# An antibody Fv against a Neisseriaceae dioxygenase

The starting design is an antibody Fv set against a mostly helical, acidic surface of a Neisseriaceae dioxygenase, of which the sequence here may be one domain.

Target: MSELTDYFRNEAPGAAAETLDFWLHECSLDEAPTAVEVAEWQAVFAARGGKFLRLAEQCRQWLAEEGA

Starting design: VH: EVQLVESGGGLVQPGGSLRLSCAASGFTYSGYNMHWVRQAPGKGLEWVAYIGSSGSLISYADSVKGRFTISADTSKNTAYLQMNSLRAEDTAVYYCARGSEDSPLYLLYWGQGTLVTVSS VL: DIQMTQSPSSLSASVGDRVTITCRASQSVYNYLAWYQQKPGKAPKLLIYSASTLQSGVPSRFSGSRSGTDFTLTISSLQPEDFATYYCQQTLTPRRTFGQGTKVEIK

Numbering is sequential along each chain. All structures and binding outcomes are computational estimates, and none has been measured.

VH Y50, L57 and L105 and VL P94 surround target F22, while VH L105 and VL Y32 and L92 meet target W23. Around them, VH S53 hydrogen-bonds to target E26, VH S59 and VL R95 hold target E18, and VL S28, Y30 and framework R66 engage target E3. Each mutant is built on the best design so far, the template, and compared with it.

## 1. VH G52K, VH S56H, VL R95H

VH G52 grazes target E26, VH S56 has no lasting contact, and VL R95 forms a salt bridge with target E18. The mutant is predicted to be deleterious and has no reliable pose. Histidine, shorter and mostly uncharged, is probably a poor substitute in that bridge.

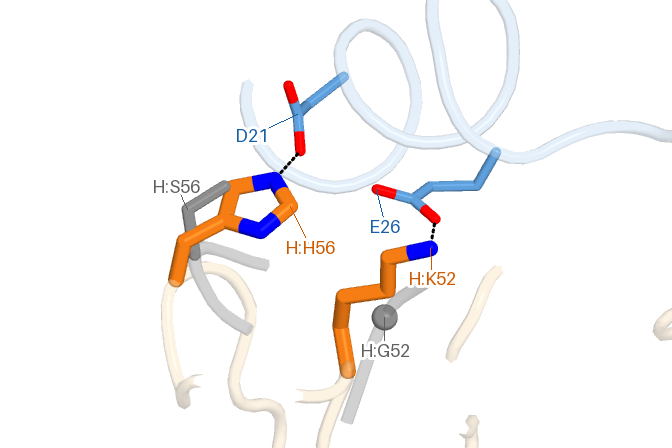
VH G52K and S56H near target D21 and E26, with old side chains gray, new ones orange and target residues blue. In every panel, a dashed line is a polar contact in that particular model; a bond that most other predictions lack is treated as absent in the text.

## 2. VH Y50F, VH L105I

VH Y50 rests on target F22, and VH L105 on target F22, W23 and E31. Predicted affinity holds steady, and the template stays. Both replacements keep those contacts, suggesting that nonpolar packing matters here and the tyrosine hydroxyl is dispensable.

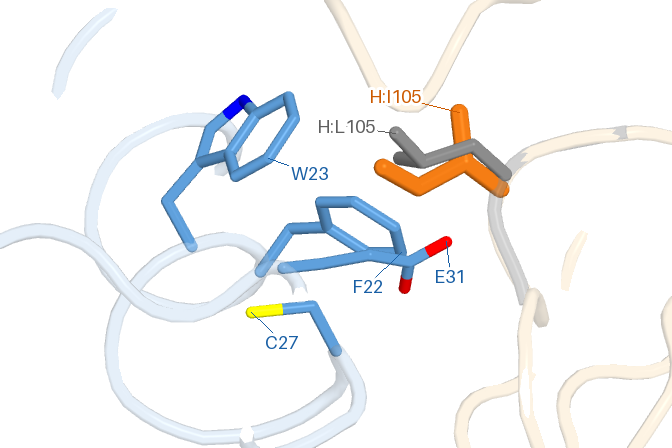
VH L105I with target F22, W23, C27 and E31.

## 3. VH L57K, VH S59R, VH D102H

VH L57 lies against target E18, D21 and F22, VH S59 hydrogen-bonds to target E18, and VH D102 skims target E31. Predicted affinity falls, and the pose becomes uncertain. Adding positive charge near acids is not enough; arginine may be too long to replace the serine.

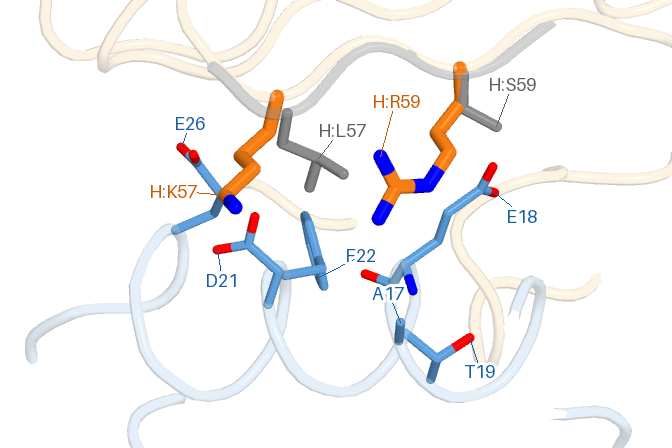
VH L57K and S59R overlaid on the template's pose, near target E18, D21 and F22.

## 4. VH Y50M, VL S28N, VL T93L

The original residues touch target F22 (VH Y50), E3 (VL S28), and Y7 and T19 (VL T93). This combination is predicted to be strongly deleterious, with no dependable placement. Since phenylalanine is tolerated at VH 50, losing the aromatic ring is one plausible cause.

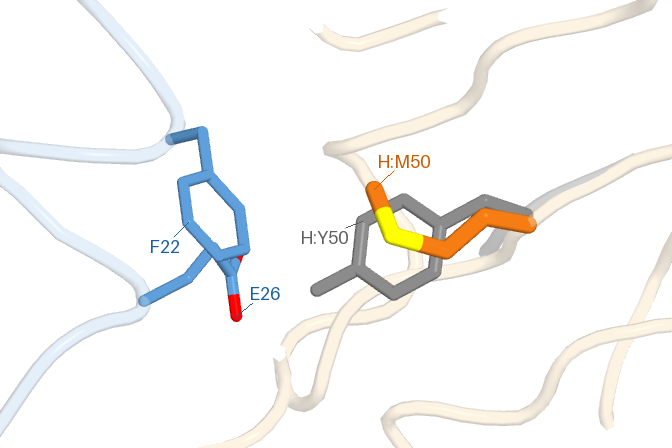
VH Y50M overlaid on the template's pose, beside target F22 and E26.

## 5. VH Y50M, VH E101G, VL L92A

VH Y50 contacts target F22, and VH E101 brushes target S28. VL L92 packs against target L4, and its backbone hydrogen-bonds to target W23. Predicted affinity falls sharply, leaving no trustworthy model. Methionine at VH 50 is again suspect, although alanine also removes nonpolar bulk beside target L4.

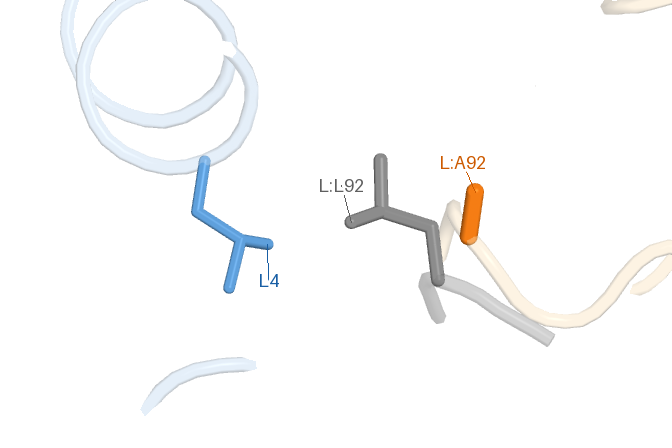
VL L92A next to target L4.

## 6. VH S54N, VH S59Y, VL T93G

VH S54 lies at the edge of target E26, VH S59 bonds to target E18, and VL T93 sits against target Y7 and T19. Together the edits are predicted to be deleterious, and the binding mode is unresolved. Tyrosine may crowd target E18, while glycine has no side chain to offer target Y7.

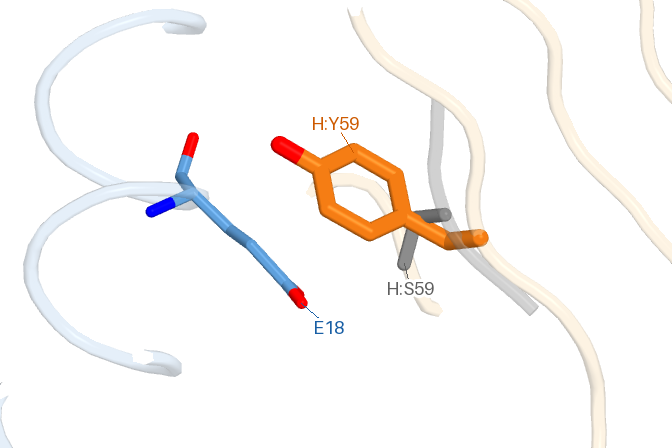
VH S59Y beside target E18.

## 7. VH S59H, VL Y30K, VL Y32I

VH S59 bonds to target E18, while VL Y30 and Y32 cover target E3 and W23, respectively. A large fall in predicted affinity follows, without a credible pose. Removing both rings probably costs packing that a lysine near target E3 cannot repay.

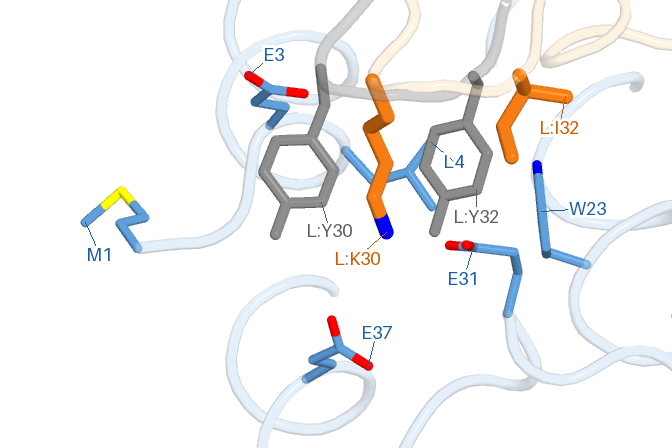
VL Y30K and Y32I among target residues including E3, L4 and W23.

## 8. VH G52H, VH S103Y, VL Y32F

VH G52 and S103 only graze target E26 and E31, respectively, and VL Y32 leans on target W23. The mutant is predicted to be highly deleterious and cannot be placed with confidence. Rings may not fit at the two small VH positions, though the lost VL hydroxyl could also matter.

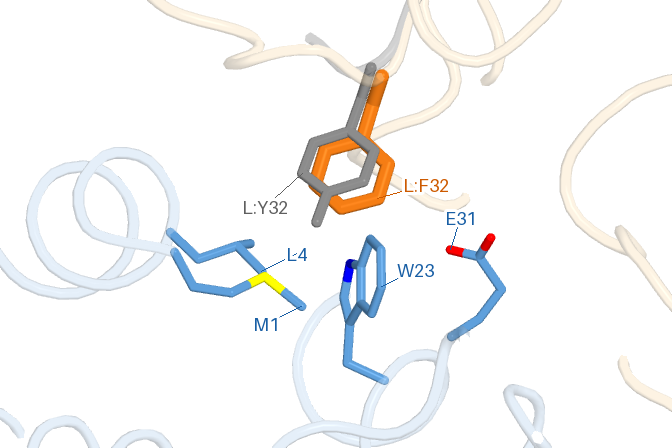
VL Y32F overlaid on the template's pose, near target L4 and W23.

## 9. VH L105V, VL S28Y, VL T93Q

VH L105 touches target F22, W23 and E31, VL S28 hydrogen-bonds to target E3, and VL T93 meets target Y7 and T19. The set is predicted to be neutral and is not carried forward.

Valine keeps the leucine's contacts. VL Y28 lets go of target E3, but VL Q93 hydrogen-bonds to target Y7, VL Y30 bonds to the target E3 backbone, and VL Y32 reaches target L4. Gains and losses may cancel.

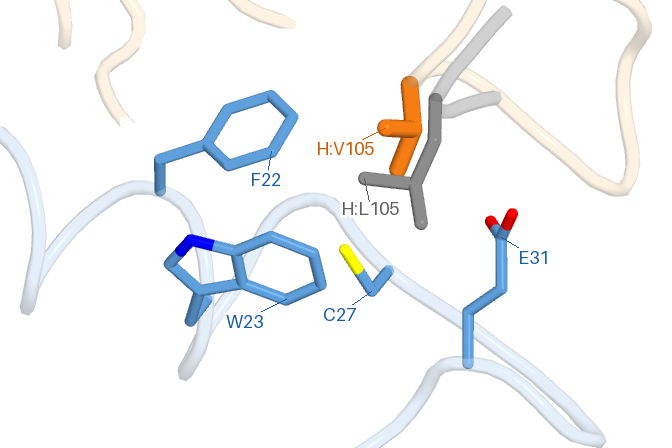
VH L105V with target F22, W23, C27 and E31.

## 10. VH S53E, VH S54H

VH S53 hydrogen-bonds to target E26 through both backbone and side chain, and VH S54 just reaches the same residue. Predicted affinity falls, and no clear pose emerges. The new glutamate likely repels target E26.

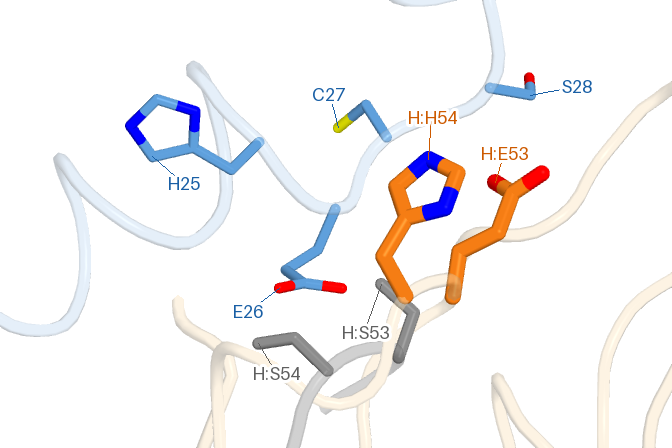
VH S53E and S54H near target H25, E26, C27 and S28.

## 11. VH S53D, VL Y30H

VH S53 bonds to target E26, and VL Y30 lies over target E3. The pair is predicted to be severely deleterious, with the complex poorly defined. An acid again faces target E26, so repulsion is plausible, though the smaller VL ring may contribute.

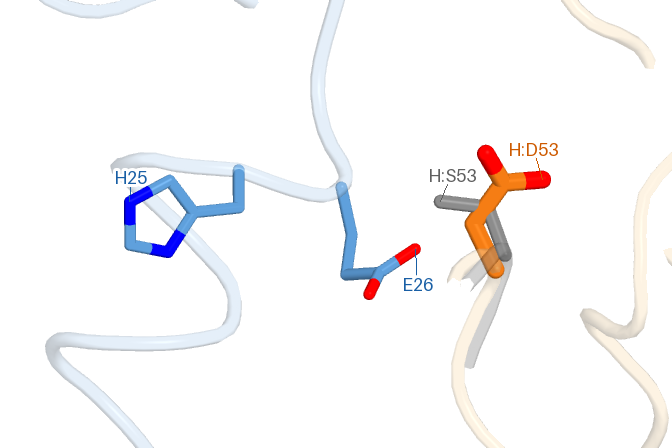
VH S53D overlaid on the template's pose, beside target H25 and E26.

## 12. VH S54D, VL S28G

VH S54 borders target E26, and VL S28 hydrogen-bonds to target E3. Predicted affinity falls steeply, and the placement is unreliable. Mutant 9 loses the VL S28 bond without a net cost, which casts more suspicion on the acid added beside target E26.

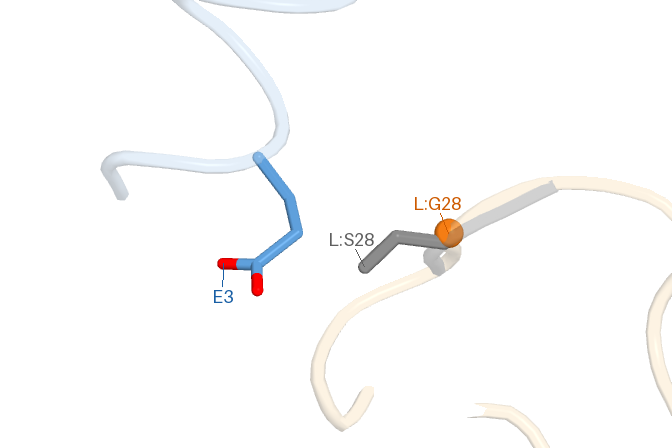
VL S28G overlaid on the template's pose, next to target E3.

## 13. VH I58L, VH D102R, VH P104T

VH I58 and D102 make only glancing contact with target E18 and E31, respectively, and VH P104 rests on target C27. The mutant is predicted to be strongly beneficial and becomes the template, with all three edits.

VH R102 forms a salt bridge with target D30 and a backbone hydrogen bond to target S28. VH T104 keeps the target C27 contact and bonds to target E31 through both backbone and side chain. The VH L105 backbone also bonds to target E31, and VH L57 gains contact with target E26, while VH L58 remains peripheral.

CDR-H3 probably profits from reversing a charge beside acidic residues and from threonine's backbone NH and hydroxyl, both absent in proline. The shares of the edits cannot be separated.

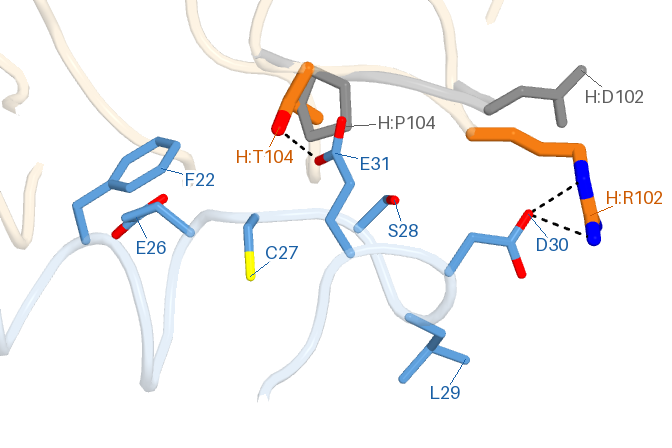
VH P104T and D102R with target residues including C27, S28, D30 and E31.

## 14. VH S56R, VL L92M

In the new template, VH S56 hydrogen-bonds to target E26. VL L92 packs against target L4 and Y7, with its backbone bonded to target W23. Predicted affinity rises, and both edits enter the template.

Methionine preserves the leucine's contacts. VH R56 sits only loosely near target D21, H25 and E26, and VH L57 loses target D21. The contacts do not explain the gain, though longer-range attraction to the acids may help.

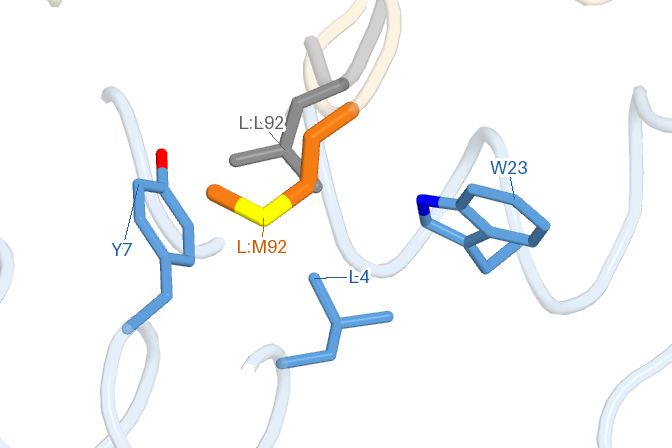
VL L92M against target L4, Y7 and W23.

## 15. VH T104G, VL Y30W

VH T104 bonds to target E31 through backbone and hydroxyl, and VL Y30 covers target E3. These edits are predicted to be strongly deleterious, so the template stands.

Tryptophan still packs against target E3, and glycine keeps its backbone bond. However, the hydroxyl bond is gone, as is the VH L105 backbone bond to target E31. A new salt bridge from VH R56 to target E26 does not compensate. The weakened hold on target E31 is the likeliest cause.

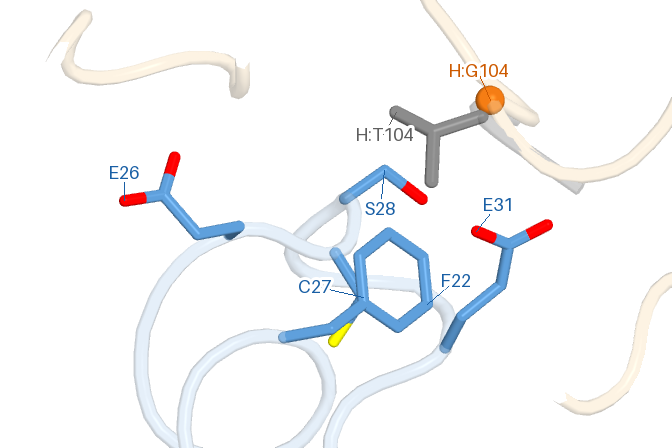
VH T104G among target residues including C27 and E31.

## 16. VH S53K, VH S54T, VH L57P

VH S53 and S54 both hydrogen-bond to target E26 in the template, and VH L57 contacts target E18, F22 and E26. The mutant is predicted to be beneficial, and all three edits are kept.

VH K53 and T54 both pack against and hydrogen-bond to target E26, and the lysine also bonds to the target C27 backbone. VH P57 has no lasting contact, but VH R56 forms a salt bridge with target E26, VH L58 packs against that glutamate, and VH T104 reaches target F22. CDR-H2 seems to settle more closely around target E26, with lysine suiting a position where acids fared poorly.

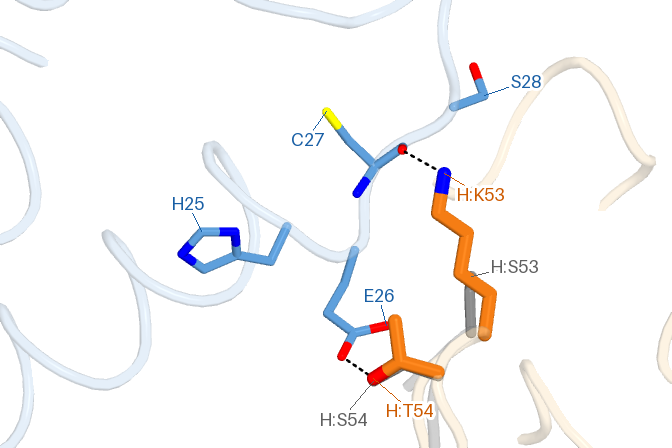
VH S53K and S54T with target H25, E26, C27 and S28.

## The resulting design

Mutant 16 is the best overall, with a confidently modelled interface and predicted affinity far above the start. It carries VH S53K, S54T, S56R, L57P, I58L, D102R and P104T, plus VL L92M.

Final design: VH: EVQLVESGGGLVQPGGSLRLSCAASGFTYSGYNMHWVRQAPGKGLEWVAYIGKTGRPLSYADSVKGRFTISADTSKNTAYLQMNSLRAEDTAVYYCARGSERSTLYLLYWGQGTLVTVSS VL: DIQMTQSPSSLSASVGDRVTITCRASQSVYNYLAWYQQKPGKAPKLLIYSASTLQSGVPSRFSGSRSGTDFTLTISSLQPEDFATYYCQQTMTPRRTFGQGTKVEIK

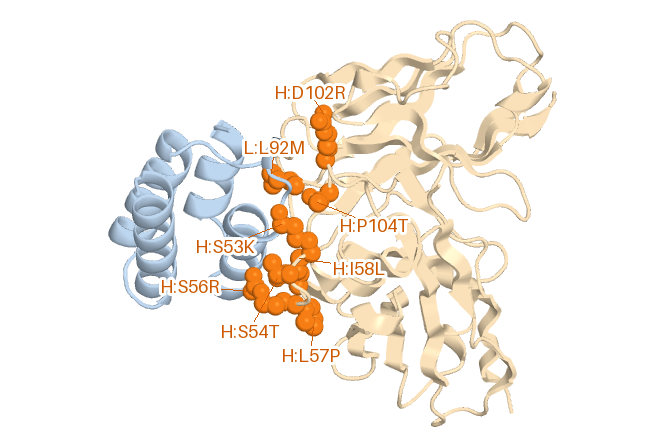
The final complex, with the target pale blue, the binder pale orange and side chains that differ from the start as orange spheres.

## What this target wants

The predictions favor a nonpolar center on target F22 and W23: an aromatic ring at VH 50, a branched aliphatic residue at VH 105, and the original VL Y32 and P94. Methionine or leucine at VL 92 covers target L4 and Y7.

Around that center, they favor hydrogen-bond donors and well-placed positive charge. VH K53, T54 and R56 hold target E26, with the arginine also bridging to target D21. VH S103, T104 and the L105 backbone hold target E31. VH R102 keeps its backbone bond to target S28, although its bridge to target D30 is absent from the final model. VH S59 and VL R95 serve target E18, and VL S28, Y30 and R66 serve target E3.

The predictions disfavor acids at VH 53 and 54, larger residues at VH 52 and 59, methionine at VH 50, glycine at VH 104, and replacing VL Y30 or Y32. Every mutant combines several edits, so these preferences for single positions remain inferences.